Q: The target is a DUF5666 domain-containing protein from Burkholderiaceae, with this sequence: MGWQTQSPWRPLAGKGQNLTLGSASVASTAFADNVQAVQISATGNCHVAVGVTPTALTTDMLVKATDNPQLVRVAPGEKIAVIQDGTSTGTLNVIEVTH

The starting minibinder is: SNSSEEDEEALEEALEILDEMAADAVATIKAAGKKKGNKKKEKYALRMLRREKKNFAAVLKEAFKKGKLKDGLELVKAKLKEATPILLDLIKNG

The two are predicted to dock like this:
């Protein structure tokens, strides 16, 4: 297994979103009804929040540009939101995954 | 500081408004779950609402820290109003 205790995950073609990092929180579009996880990867340091109408705060989960891509559990109708860490610039890539 | 006591009172009032709006959303979700007879999806929607409420409270506290409590309260009210029909759809589509 390439993953901890779970089956490998497959990024869904065409289901990626790029969120530009900035001083204000920005959110993805809602994930599809059958999605249980997304993979995130960032080119700049940022903070992320998951929710139905999320607002990312600088006290939320830190995602560093040097981190490996991460799997984040989500629920139907949820979105992910992102805000820059400090003045970092770049992009958060979010892609829906399946087994 | 005593100069922040009136500001702290405003934060407490904003948190009370959030609690009241969240309670109204809870009642709405419970009524929908009872009508559909889908307790599993009702409990799931309520769990999601509870998570949203915690995030909203954090947004209010951060806005308060930045001297933007009024703007933060309006944002949270709008987001809660947006979230409620999304959660209701989870019950209907079960």
């Amino acid at each position: 297994m390439g993953w901890q205790t779970q089956s490998p995950w497959r990024p869904l073609a065409g289901k990626g979103q790029n969120l530009t990092l900035g001083s204000a929180s920005v959110a993805s579009t809602a994930f599809a009804d059958n999605v249980q996880a997304v993979q995130i990867s960032a080119t700049g340091n940022c903070h992320v929040a998951v929710g139905v109408t999320p607002t990312a705060l600088t006290t939320d989960m830190l995602v560093k540009a040097t981190d490996n891509p991460q799997l984040v559990r989500v629920a139907p109708g949820e979105k992910i939101a992102v805000i820059q860490d400090g003045t970092s610039t770049g992009t958060l890539n979010v892609i829906e995954v399946t087994h | 500081s005593n100069s922040s006591e009136e500001d702290e009172e405003a934060l407490e009032e904003a948190l009370e408004i959030l609690d009241e709006m969240a309670a109204d959303a809870v009642a709405t979700i419970k009524a929908a779950g009872k009508k559909k007879g889908n307790k599993k999806k009702e409990k799931y929607a309520l769990r999601m609402l509870r998570r949203e409420k915690k995030n909203f409270a954090a947004v209010l506290k951060e806005a308060f820290k930045k001297g933007k409590l009024k703007d933060g309260l309006e944002l949270v009210k709008a987001k809660l109003k947006e979230a409620t029909p999304i959660l209701l759809d989870l019950i209907k589509n079960g």

A: Every structure and binding outcome here comes from computation, not measurement.

Q: The first round is E52R, in the binder's second helix. Glu52 lies against target Gly51 and Val52 and hydrogen-bonds to the backbone of Val52 and Thr53 and to the Thr53 side chain. It also sits near the target's like-charged Glu78. What does arginine do?

A: Predicted binding is greatly reduced, so the starting sequence remains the working design. No reliable binding arrangement emerges. Although its charge complements Glu78, arginine is probably too long here, and it cannot accept hydrogen bonds as a carboxylate does.

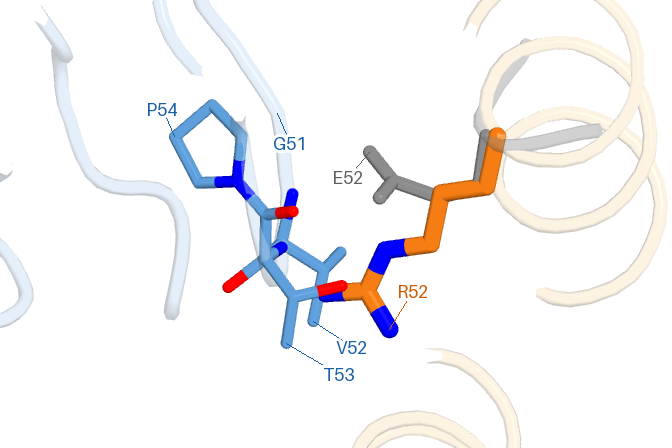
E52R is laid onto the earlier pose, with the old side chain gray, the new one orange, and target Gly51, Val52, Thr53 and Pro54 blue. Dashes in these pictures mark polar contacts in a single prediction; the description keeps to bonds found in a majority of the models.

Q: In the binder's third helix, Ala83 rests against target Val52. How does A83T fare?

A: It improves predicted binding and joins the working design. Thr83 keeps the Val52 contact and adds a hydrogen bond to target Thr53. That bond plausibly outweighs two losses: binder Met48 leaves target Ala75, and binder Glu52 releases the Thr53 side chain.

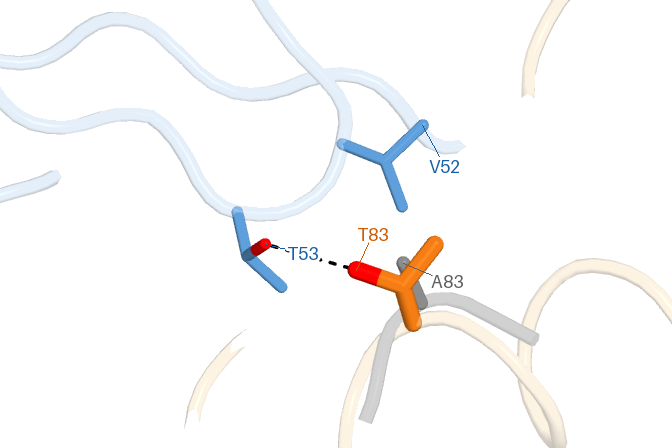
A83T is shown with target Val52 and Thr53.

Q: Binder Glu82 touches target Thr53 and forms a salt bridge with the target's Lys79. What about E82Q?

A: Predicted binding is reduced, and Glu82 stays. Glutamine only grazes Thr53 and makes no salt bridge. Since the two side chains are similar in size, the missing charge is the likely cause.

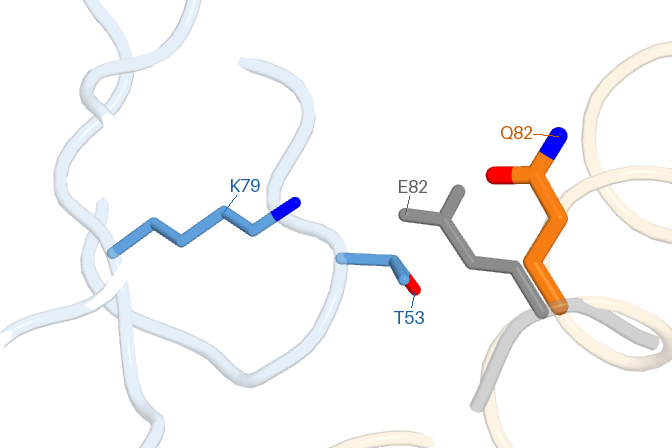
E82Q is shown with target Thr53 and Lys79.

Q: Ala45, in the binder's second helix, has no consistent contact with the target. Does A45S matter?

A: It reduces predicted binding and is dropped. Serine makes no consistent contact either, so the interface offers no explanation. Its weaker preference for helices may contribute.

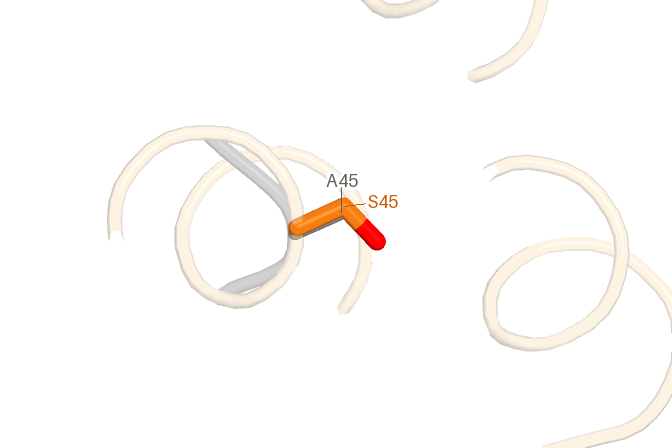
A45S is shown with no target residue near enough to draw.

Q: Pro85, in the binder's third helix, also lacks a lasting target contact. What comes of P85A?

A: Predicted binding is essentially unchanged, so proline remains. Alanine does not engage the target either, and although it generally suits helices better, no benefit shows here.

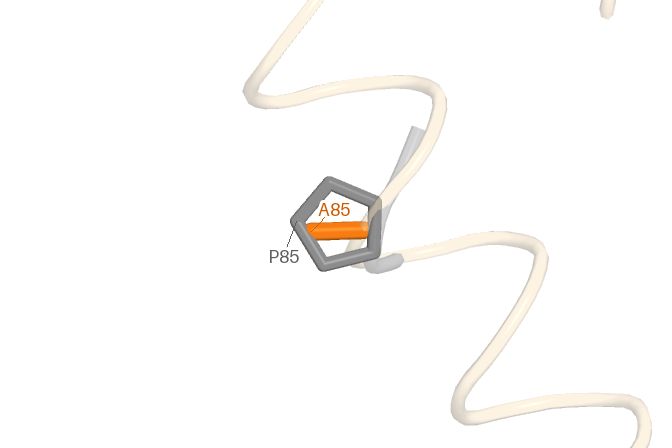
P85A is shown with no target residue in drawing range.

Q: Binder Phe56 only brushes target Thr53. What happens with F56W?

A: This replacement reduces predicted binding and is left out. Tryptophan touches Thr53 just as lightly, while binder Lys79 loses its hydrogen bond to target Thr55 and the one from its own backbone to Thr53. The larger ring may disturb how the helices sit against this target loop.

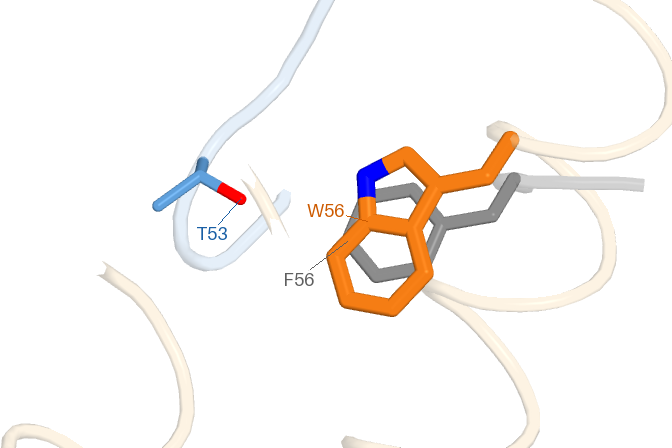
F56W appears beside target Thr53.

Q: L88K puts a charge at binder Leu88, which has no regular partner on the target. What is the result?

A: There is no appreciable change in predicted binding, and Leu88 is retained. Lysine finds no partner either, suggesting that this position contributes little to the interface.

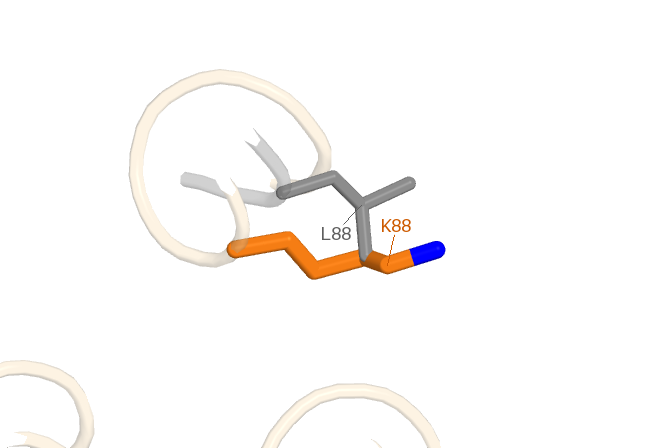
L88K appears with no target residue close enough to include.

Q: Binder Leu75 makes glancing contact with target Thr55. How does L75F do?

A: Predicted binding is reduced, so leucine stays. Phenylalanine does settle against Thr55, and binder Met48, Glu52 and Asn55 gain contacts. However, binder Lys79 loses its packing and its own backbone's hydrogen bond with target Thr53, plus its bond to the target's Pro54 backbone. The loosened hold there may cost more than the additions supply.

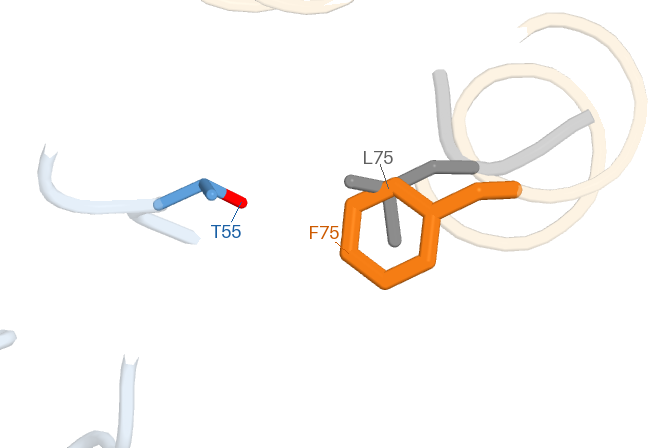
L75F appears beside target Thr55.

Q: Tyr44, in the binder's second helix, just reaches target Ala75 and Pro76. What does Y44M bring?

A: Predicted binding is improved, and the working design becomes Y44M/A83T. Met44 nestles against Pro76, and binder Met48 regains Ala75. A flexible nonpolar chain probably fits this small hydrophobic patch better than a rigid ring.

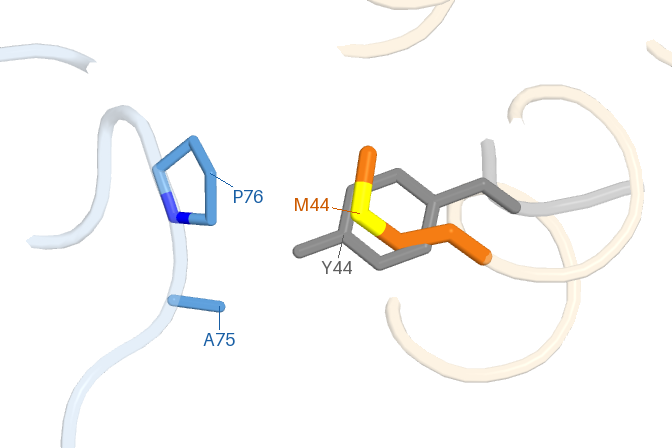
Y44M is shown with target Ala75 and Pro76.

Q: F56V puts a smaller residue at binder Phe56, with its faint contact to target Thr53. What follows?

A: A large reduction in predicted binding, so Phe56 is kept. Valine has no stable target contact. Binder Met48 and Glu52 gain contacts, but binder Lys79 loses its hydrogen bonds to the backbone of target Thr53 and Pro54. With both larger and smaller residues faring worse, phenylalanine may be a spacer that positions the helices.

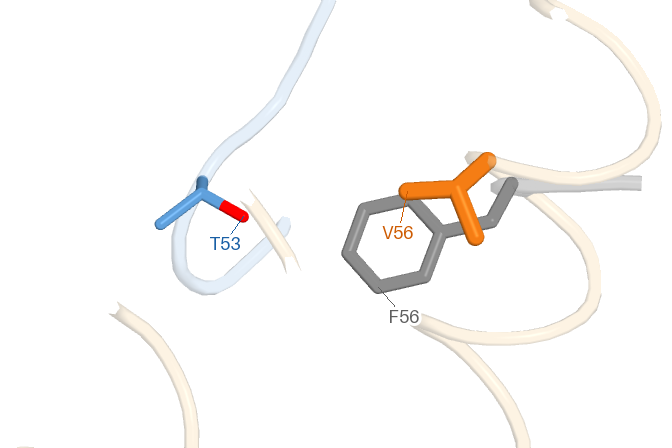
F56V is shown with target Thr53.

Q: Binder Glu52 still lies against target Gly51 and Val52 and bonds to the Val52 and Thr53 backbone. What if E52D shortens it?

A: Predicted binding improves, making the working design Y44M/E52D/A83T. Aspartate preserves those contacts and restores the hydrogen bond to the Thr53 side chain, though target Glu78 is still close. Binder Met48 now meets target Val52, and binder Asn55 bonds to the backbone of target Thr55. The shorter acid likely lets the helix sit more snugly against the loop.

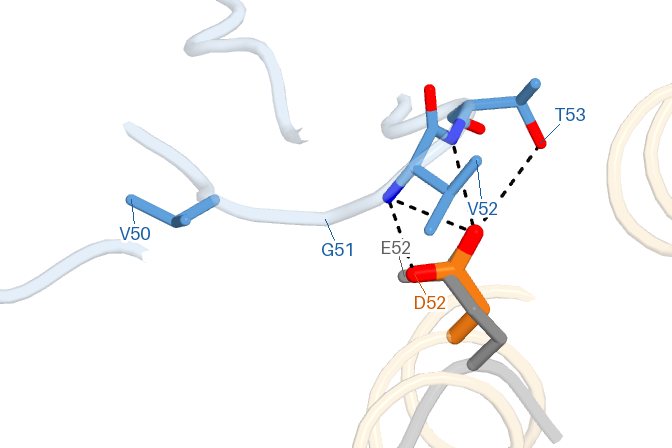
E52D is shown with target Val50, Gly51, Val52 and Thr53.

Q: The binder's Lys79 leans on target Thr53 and bonds to it through its own backbone. It also hydrogen-bonds to target Thr55 and the backbone of Thr53 and Pro54. How does K79Y turn out?

A: Predicted binding is sharply reduced, and the replacement is discarded. The variant cannot be placed on the target with any certainty. A bulky ring probably does not fit where the slender lysine runs along the loop.

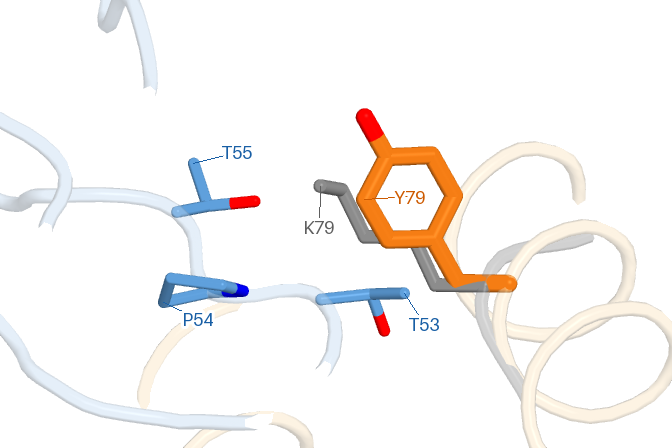
K79Y is laid onto the earlier pose, beside target Thr53, Pro54 and Thr55.

Q: And E82Y, where binder Glu82 touches Thr53 and pairs with Lys79 on the target?

A: It greatly reduces predicted binding, so glutamate remains. Tyrosine holds no lasting target contact. Losing both the salt bridge and the Thr53 contact may explain why the cost is so high.

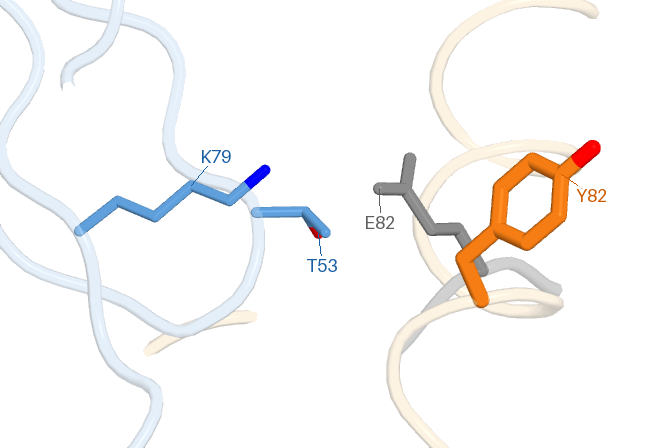
E82Y appears with target Thr53 and Lys79.

Q: K79N alters binder Lys79, with its hydrogen bonds to target Thr53, Pro54 and Thr55. What does asparagine do?

A: Predicted binding is about the same, and the working design keeps lysine. Asn79 still rests on Thr53 and bonds to it through its own backbone, but the other hydrogen bonds disappear. Those seem dispensable, then, and their loss in earlier rounds may have been a symptom of poor fit more than a cause.

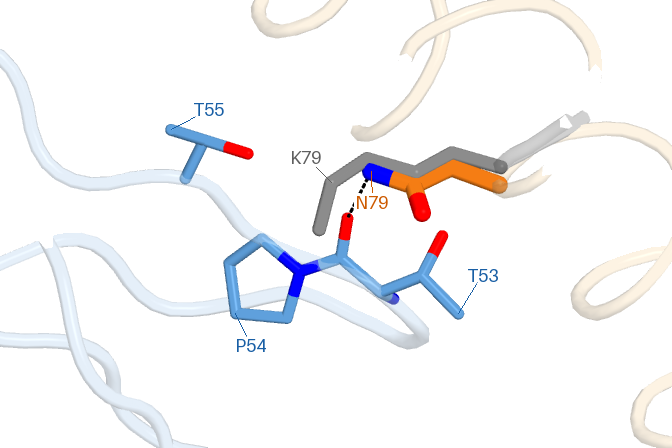
K79N appears with target Thr53, Pro54 and Thr55.

Q: E82I makes binder Glu82, the partner of target Thr53 and Lys79, hydrophobic. What is the effect?

A: Predicted binding is strongly reduced, and Glu82 is retained. The binder shifts, with Ile82 lying against target Pro69 and Asn93 and binder Glu62 leaving target Leu57. This suggests that the salt bridge helps hold the binder in position.

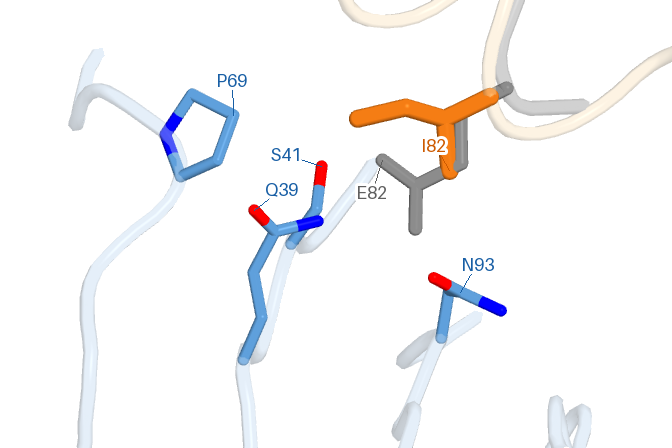
E82I is shown with the old binder laid onto the new pose, near target Gln39, Ser41, Pro69 and Asn93.

Q: Glu62, in the binder's second helix, rests on target Leu57. How does E62P fare?

A: Predicted binding is effectively unchanged, and the replacement is not adopted. Proline makes no consistent target contact, so the contact between Glu62 and Leu57 appears to matter little.

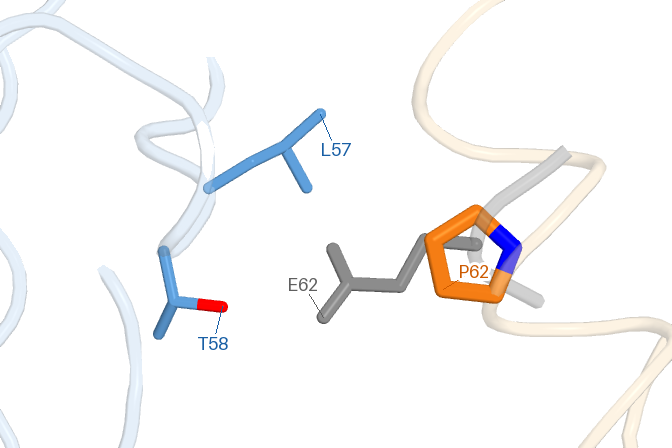
E62P is shown with target Leu57 and Thr58.

Q: Binder Leu90 skims target Pro76. What about L90F?

A: The round leaves predicted binding about where it was, so leucine stays. Phenylalanine also just skims Pro76, while binder Met48 loses contact with target Glu78. The position is probably too peripheral for extra bulk to help.

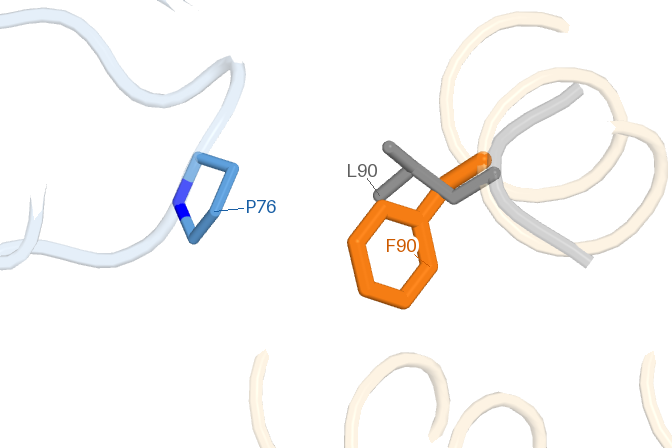
L90F appears beside target Pro76.

Q: Binder Asp52 sits against target Gly51 and Val52 and hydrogen-bonds to Val52 and Thr53, near Glu78. What happens with D52Y?

A: Predicted binding is severely reduced, and aspartate is kept. No dependable pose is found. Like arginine, tyrosine probably crowds the loop while removing the carboxylate that grips it.

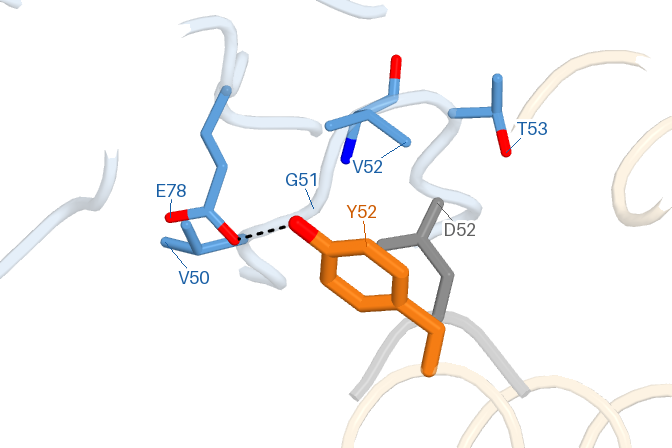
D52Y is shown with target Val50, Gly51, Val52, Thr53 and Glu78.

Q: Which design comes out best overall?

A: Y44M/E52D/A83T, with greatly improved predicted binding over the start and a confidently modelled interface. Its sequence is: SNSSEEDEEALEEALEILDEMAADAVATIKAAGKKKGNKKKEKMALRMLRRDKKNFAAVLKEAFKKGKLKDGLELVKAKLKETTPILLDLIKNG

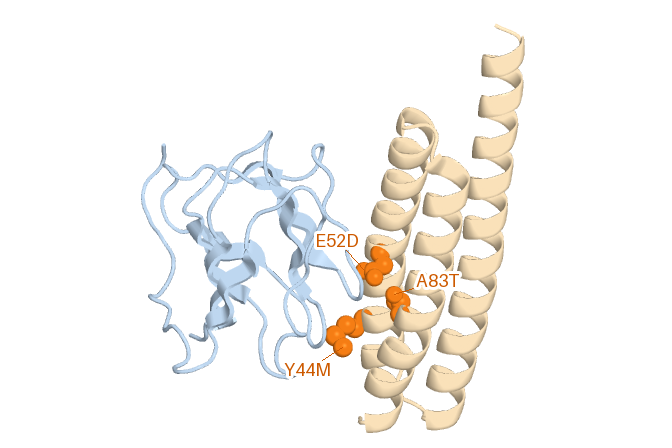
The whole final complex has the target in pale blue, the binder in pale orange, and the Y44M/E52D/A83T side chains as orange spheres.

Q: What does this target want from a binder?

A: The predictions favor a close fit around its loop from Val52 to Leu57, especially Thr53. On the binder, that means a short acid at position 52 to bond with the loop's backbone, threonine at 83 to combine packing with a hydrogen bond, and glutamate at 82 to pair with target Lys79. Binder position 79 accepts lysine or asparagine, both of which hold Thr53.

Around these, binder Met48, Val59 and Ile86 supply nonpolar packing, Asn55 bonds to the loop, and Arg51 pairs with target Glu78, although no round tests them. Methionine is favored over tyrosine at binder position 44, even though it is not among the final design's main contacts.

The predictions argue against large side chains at binder position 52, tyrosine at 79 and losing the charge at 82. They also favor keeping binder Ala45, Phe56 and Leu75, where the replacements tried are costly despite these residues having little or no direct contact with the target.